The binder covers a mostly helical surface of an anti-sigma factor antagonist from Streptosporangiales, where a patch of aliphatic side chains is bordered by arginines and small polar residues. It is a 69-residue minibinder that lays its beta sheet across this surface. The structures and the direction of every binding change come from computation, and no measurement has confirmed them.

Target sequence: MNGVHLSGVLPGRTAGAGQAEEDNMTVTPSAPPSDRIVVKLSGGLDSAAAPALREQLIDVLHRGTGVLVLDLSRVLSCDTAGLAVLIGTQRRARLLGTTISLLAPSPVVAKVLRSTGLDRSFSFCAA

Starting binder: MSSEYKIYITIIAETDKGAKLYMYETDEKISDIEKIVESKGAKKVNGYYEIELEDGTIITIVIRTEKVN

Modelled complex:
Amino acid sequence: MNGVHLSGVLPGRTAGAGQAEEDNMTVTPSAPPSDRIVVKLSGGLDSAAAPALREQLIDVLHRGTGVLVLDLSRVLSCDTAGLAVLIGTQRRARLLGTTISLLAPSPVVAKVLRSTGLDRSFSFCAA
Amino acid sequence: MSSEYKIYITIIAETDKGAKLYMYETDEKISDIEKIVESKGAKKVNGYYEIELEDGTIITIVIRTEKVN
Repeated sequence: MNGVHLSGVLPGRTAGAGQAEEDNMTVTPSAPPSDRIVVKLSGGLDSAAAPALREQLIDVLHRGTGVLVLDLSRVLSCDTAGLAVLIGTQRRARLLGTTISLLAPSPVVAKVLRSTGLDRSFSFCAA
Repeated sequence: MSSEYKIYITIIAETDKGAKLYMYETDEKISDIEKIVESKGAKKVNGYYEIELEDGTIITIVIRTEKVN
């Protein structure tokens, strides 16, 4: 019921993403047949969202892509459970041979990544 | 005393019930810390260490260095 929206998580559904206008996704839509999927996260990356988000990201990874990009620009909060989802997703991507990258961490997420030292442990996409 | 650098260790323990975070600072040498962590079976991946416990708990250990100004 509650949970993080995985707007644009499906390759063929990027236009339906976003809470606002349909075309406001500026990051590469996951719809192209490229070896790249972009998942846009929004709201809280926290203990309330973590179980559902984890499962959704596992499903995305199982579609088999070379690159998974997590767009963190609209993440409003991040706690330990949210960090664990990011780390766990990186672990699963590694086991599947998928490269994971973070795009545009919001100030909240960037601060948490820096304070924990995890900012050096992820790849970041150039804009 | 002997620290031009401060070492911070972040440990994240993830279970199916949730996650807990622990942060420590130490004056030990990073190479000594890494030896201890590796002796406990941790694998270094993506710039951090990872241990899977028998009960399925995943331990992530991040070691970062900050220069003391």

In the starting model, binder Ile12, Tyr48, Thr60 and Val62 cover the patch around target Ile87 and Leu118. Binder Ala19 and Leu21 meet target Thr80, while binder Thr10 and Arg64 hydrogen-bond to the target backbone at Thr116 and Ser115, respectively. Binder Glu14 pairs with target Arg54, and binder Glu50 with target Arg94. Each mutant is built on, and compared with, the working design, meaning the best one so far.

Lysine in place of Tyr48, on the binder's fourth strand, is favored by the calculation. The tyrosine lies against target Ile87, Leu118 and Ser121 and hydrogen-bonds to Gln90. Lysine keeps the Gln90 bond and the Leu118 contact but gives up the rest, and binder Glu50 stops resting on target Arg91. A flexible chain with a polar tip may suit this border of the patch, though the contacts alone do not explain the gain. Lys48 enters the working design.

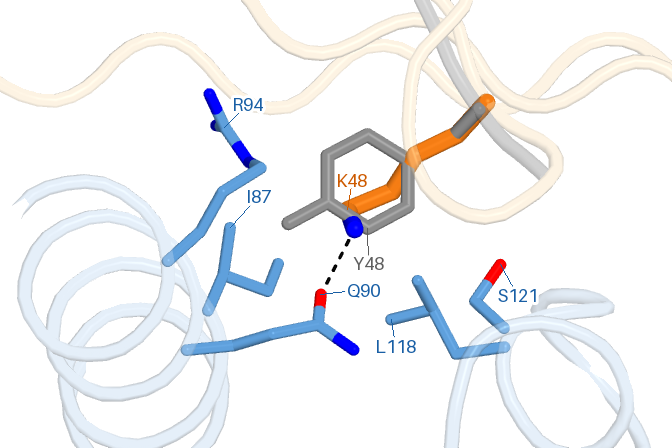
Lysine in place of Tyr48 near target Gln90 and Leu118, with the old side chain gray, the new one orange and target residues blue. Throughout, dashed lines are the polar contacts of just the one model drawn; the description keeps to bonds found in a majority of the models.

A mutant combining methionine in place of Ala19, phenylalanine in place of Met23 and lysine in place of Arg64 is strongly disfavored. Beforehand, these strand residues respectively touch target Thr80, graze target Ser115, and bond to the Ser115 backbone while lying on Gly117. Afterward the binder cannot be placed reliably, and the loss cannot be assigned to any one swap.

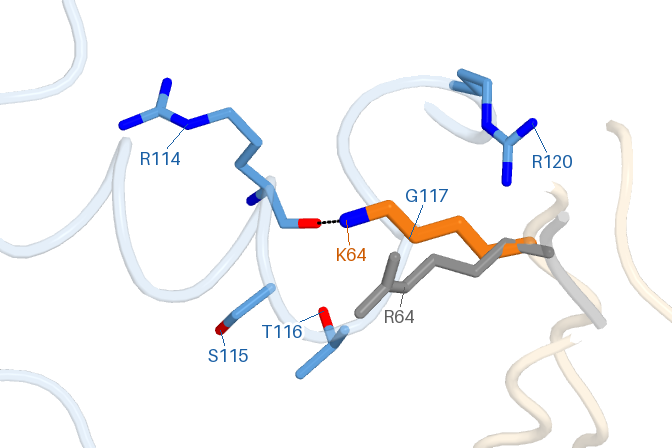
Lysine in place of Arg64, with target Ser115, Thr116 and Gly117.

With valine in place of Ile12, on the first strand, the calculation strongly disfavors the mutant. In the working design the isoleucine only brushes target Ile87 and Leu118, yet removing one methyl group leaves no dependable model of the complex. Such light contact does not account for so large an effect.

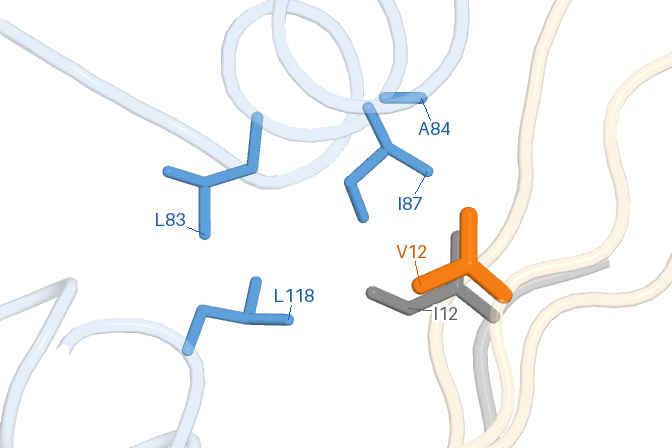
Valine in place of Ile12, near target Ile87 and Leu118.

Serine in place of Ile12 is heavily disfavored, and the binder's position again becomes uncertain. Serine is both shorter and polar, a poor partner for target Ile87 and Leu118. Since the nonpolar valine also fares badly, the position probably needs isoleucine's reach, whether to cover the patch or to support neighboring binder side chains.

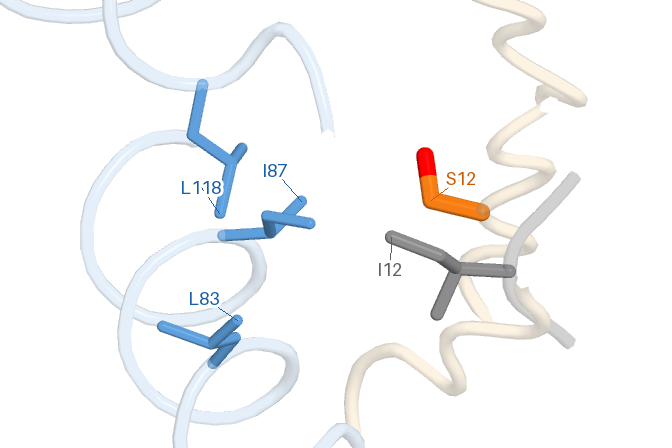
Serine in place of Ile12, beside target Leu83, Ile87 and Leu118.

On the second strand, methionine in place of Ala19 is strongly disfavored by the calculation. Alanine's methyl group sits against target Thr80, and the longer side chain yields no trustworthy pose, suggesting that there is little spare room. This swap alone could explain the triple mutant's result, so the other swaps in that mutant remain unjudged.

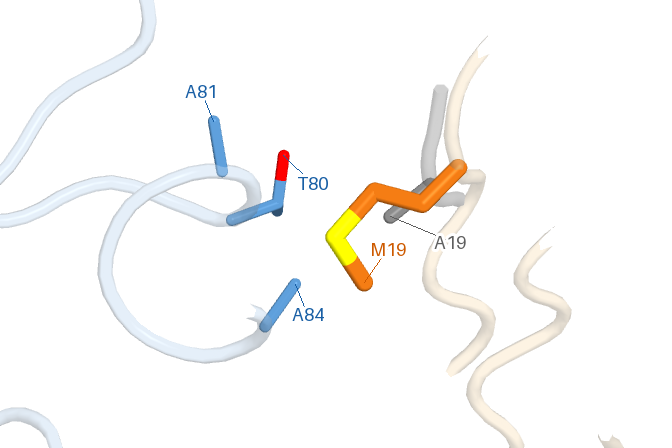
Methionine in place of Ala19, with target Thr80, Ala81 and Ala84.

Isoleucine in place of Thr10, on the first strand, is disfavored by a wide margin. The threonine rests on target Thr116 and hydrogen-bonds to its backbone, whereas the mutant has no well-defined placement. Isoleucine keeps the branched shape but is larger and has no hydroxyl, so the missing bond is a likely cause.

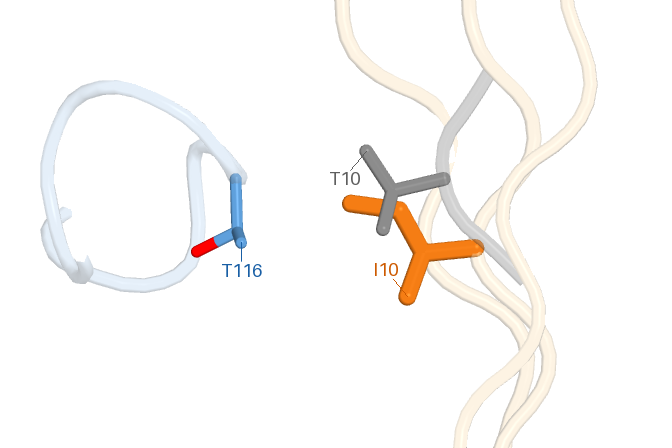
Isoleucine in place of Thr10, next to target Thr116.

The calculation is indifferent to tyrosine in place of Thr60, on the fifth strand. The ring keeps threonine's contact with target Ile87 and extends to Arg91, which also gains salt bridges to binder Glu50 and Glu52. There is evidently room here, but the added contacts bring no predicted benefit, and threonine stays.

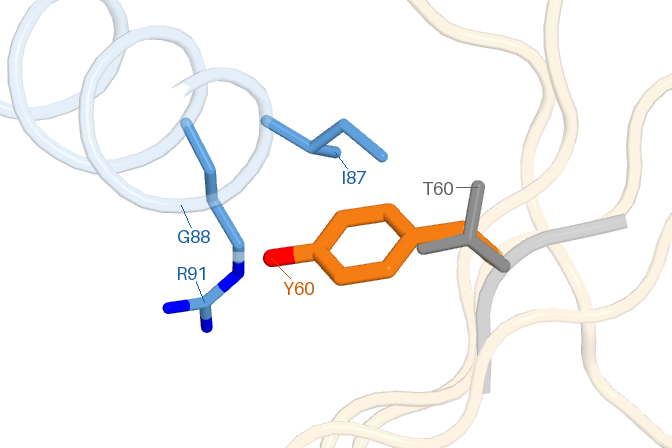
Tyrosine in place of Thr60, with target Ile87, Gly88 and Arg91.

Lysine in place of Glu50, on the fourth strand, is sharply disfavored. The glutamate forms a salt bridge with target Arg94, and without it no convincing complex emerges. Reversing the charge removes that attraction and would put a positive group near both Arg91 and Arg94 of the target, a plausible source of repulsion.

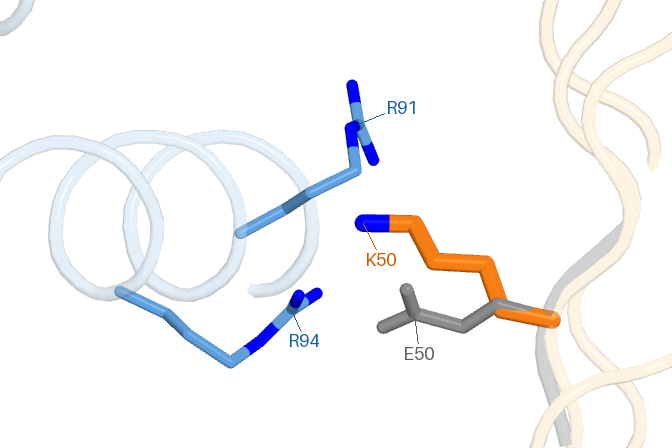
Lysine in place of Glu50, with the mutant overlaid on the earlier pose beside target Arg91 and Arg94.

Glutamate in place of Asn46, in a binder loop, is favored by the calculation. Asparagine touches target Gln90, hydrogen-bonds to Arg94 and uses its backbone to bond to Ser121. Glutamate keeps the Gln90 and Ser121 interactions and now lies along Arg94 in a salt bridge. That pairing seems to outweigh the new proximity of binder Lys48 to the same arginine, and Glu46 is carried forward.

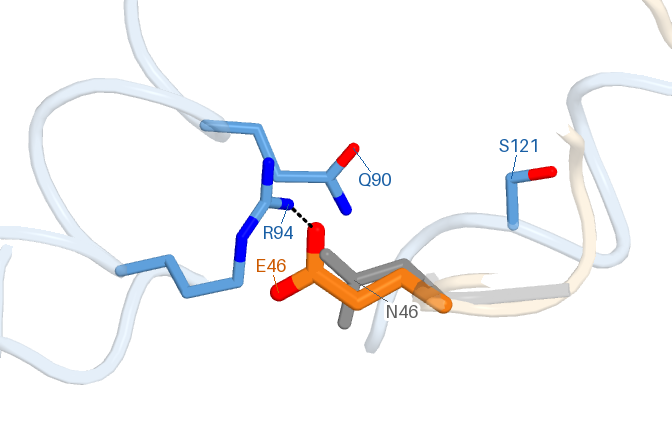
Glutamate in place of Asn46, with target Gln90, Arg94 and Ser121.

The mutant with isoleucine in place of Leu21, on the second strand, is strongly disfavored. Leucine contacts target Thr80. Isoleucine does too and adds Leu83, while binder Ile12 settles against target Ile87. These extra contacts do not explain the loss, although branching closer to the backbone might fit less comfortably here.

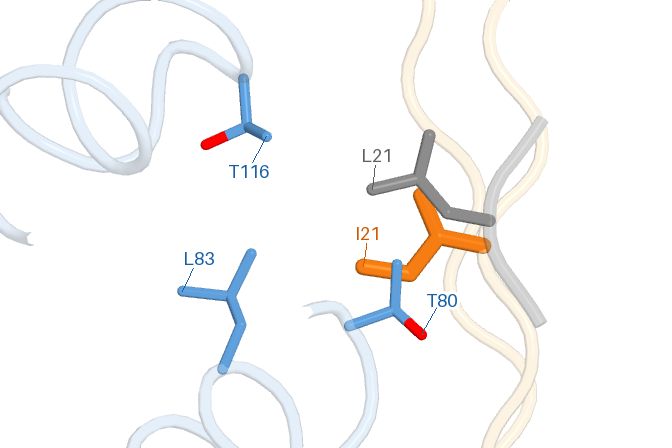
Isoleucine in place of Leu21, among target Thr80, Leu83 and Thr116.

Leucine in place of Val62, on the fifth strand, is disfavored by the calculation. Valine fits against target Gly117 and Leu118, but leucine retains only Leu118. Having no side chain, glycine allows a close approach, which compact valine probably exploits better.

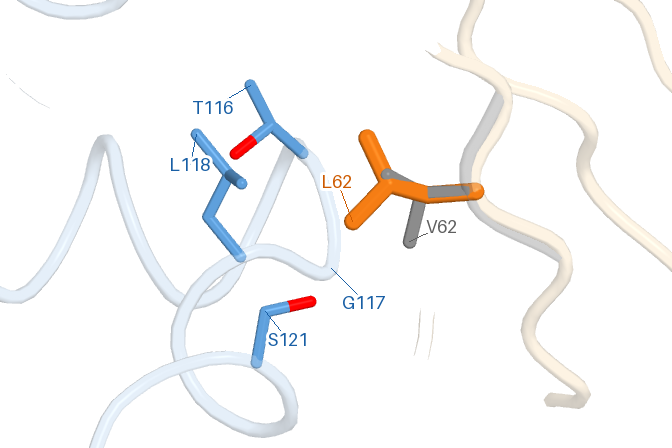
Leucine in place of Val62 near target Gly117 and Leu118, with the old binder overlaid on the new pose.

Glutamate in place of Ile58, also on the fifth strand, is neither favored nor disfavored. Isoleucine makes only glancing contact with target Arg91, while glutamate lies against it and forms a salt bridge. The cost of drawing charged groups out of water may cancel the attraction, and the working design keeps isoleucine.

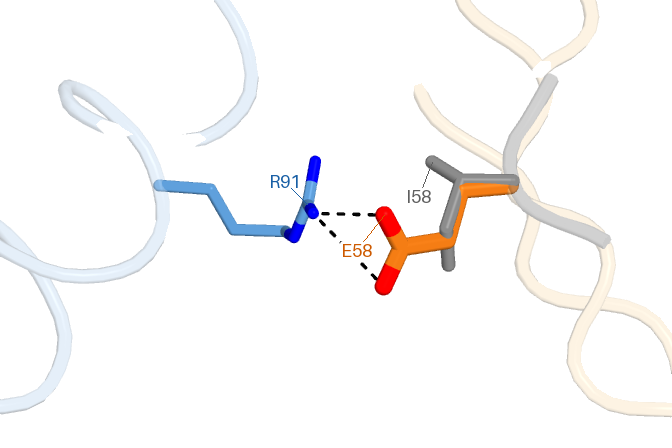
Glutamate in place of Ile58, beside target Arg91.

The calculation favors asparagine in place of Gly47, in the binder loop. Glycine just skims target Ser121, whereas asparagine hydrogen-bonds to the backbone of target Arg120. Its amide plausibly adds an anchor while tolerating the turn geometries that often call for glycine. Asn47 joins the working design.

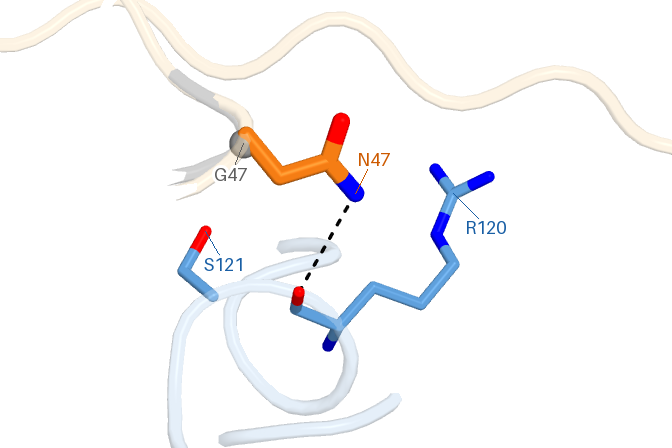
Asparagine in place of Gly47, with target Arg120 and Ser121.

Alanine in place of Glu46 is disfavored. The binder's backbone bond to target Ser121 survives, but the contacts with Gln90 and Arg94 disappear, salt bridge included. As glutamate outperforms both alanine and asparagine, its charge and reach appear to be what matters.

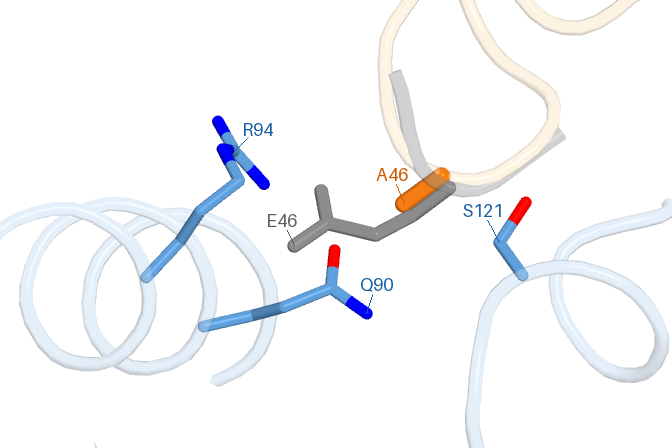
Alanine in place of Glu46, with target Gln90, Arg94 and Ser121.

Methionine in place of Asn47 is strongly disfavored by the calculation. Its side chain cannot reproduce asparagine's bond to the target Arg120 backbone, and the binder's placement becomes unreliable. Glycine lacks that bond too and still gives a defined complex, so methionine's bulk or a poorer fit to the turn probably contributes.

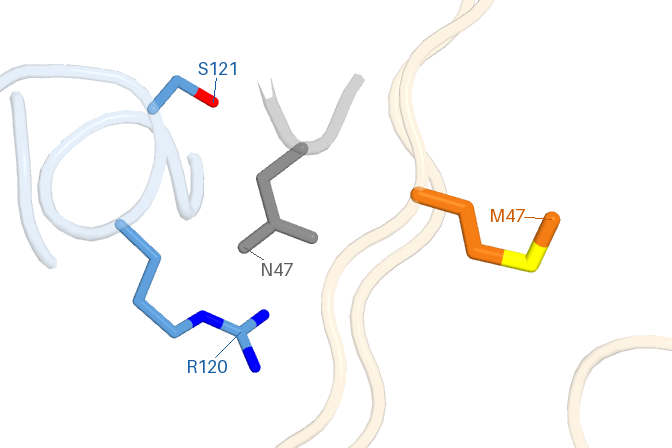
Methionine in place of Asn47, with the mutant overlaid on the earlier pose near target Arg120 and Ser121.

Asparagine in place of Asp32, in the binder's helix, leaves the calculation essentially unmoved. Neither residue has a persistent contact with the target, consistent with this charge mattering little to the interface. Aspartate is retained.

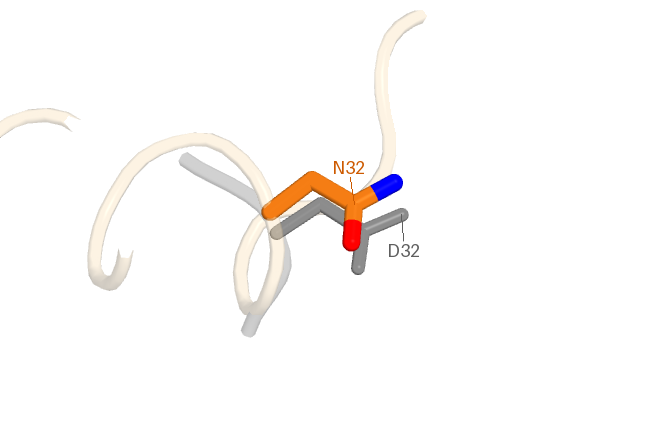
Asparagine in place of Asp32, with no target residue close enough to draw.

Together, lysine in place of Tyr8, alanine in place of Glu14 and glutamate in place of Ile30 are favored by the calculation. Binder positions 8, on the first strand, and 30, in the helix, make no lasting target contact before or after. Position 14, also on the first strand, loses its salt bridge to target Arg54 and now only brushes Ala84. Meanwhile, binder Arg64 gains contact with target Thr116 and a hydrogen bond to its backbone. A small shift in seating could be responsible, but no single swap can be credited. All three are kept.

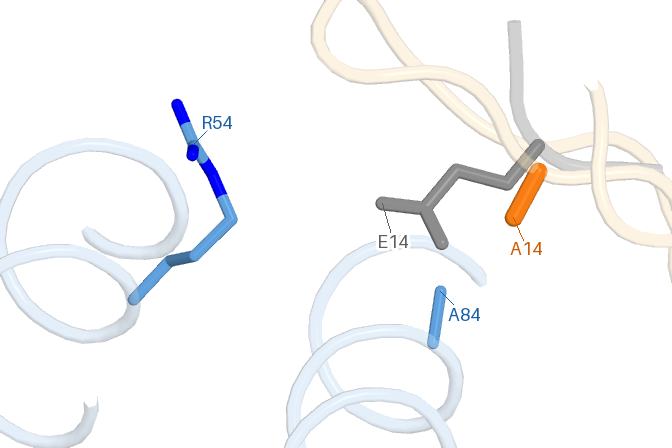
Alanine in place of Glu14, with target Arg54 and Ala84.

This mutant is the best design overall. It carries Lys8, Ala14, Glu30, Glu46, Asn47 and Lys48, is strongly favored over the starting binder by the calculation, and has a confidently modelled interface.

Final binder: MSSEYKIKITIIAATDKGAKLYMYETDEKESDIEKIVESKGAKKVENKYEIELEDGTIITIVIRTEKVN

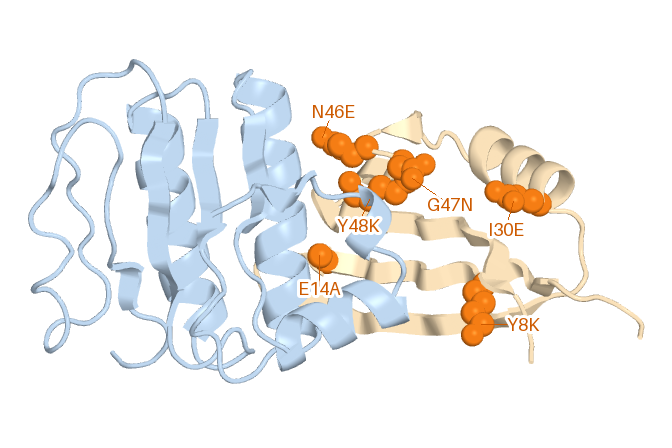
The final complex, with the target pale blue, the binder pale orange and side chains that differ from the start shown as orange spheres.

Against this target, the predictions favor closely fitted aliphatic side chains over the nonpolar surface: binder Ile12 near target Ile87 and Leu118, Val62 against target Gly117 and Leu118, and Ala19 and Leu21 at target Thr80. They disfavor shortening position 12, enlarging 19 or 62, and moving the branch at 21. Binder position 60 is more forgiving, accepting threonine or tyrosine.

Around the rim, the predictions favor acidic side chains at binder positions 46 and 50, facing target Arg94, and lysine over tyrosine at 48, bonding to target Gln90. Small polar side chains at binder positions 10 and 47 are preferred for reaching the target backbone at Thr116 and Arg120, and binder Arg64 also bonds to the backbone, though it is never tested alone. Larger nonpolar residues at 10 or 47 and a positive charge at 50 are best avoided. Additional salt bridges to target Arg91 bring no predicted gain in the mutants that isolate one swap, and the best design does without the bridge to target Arg54.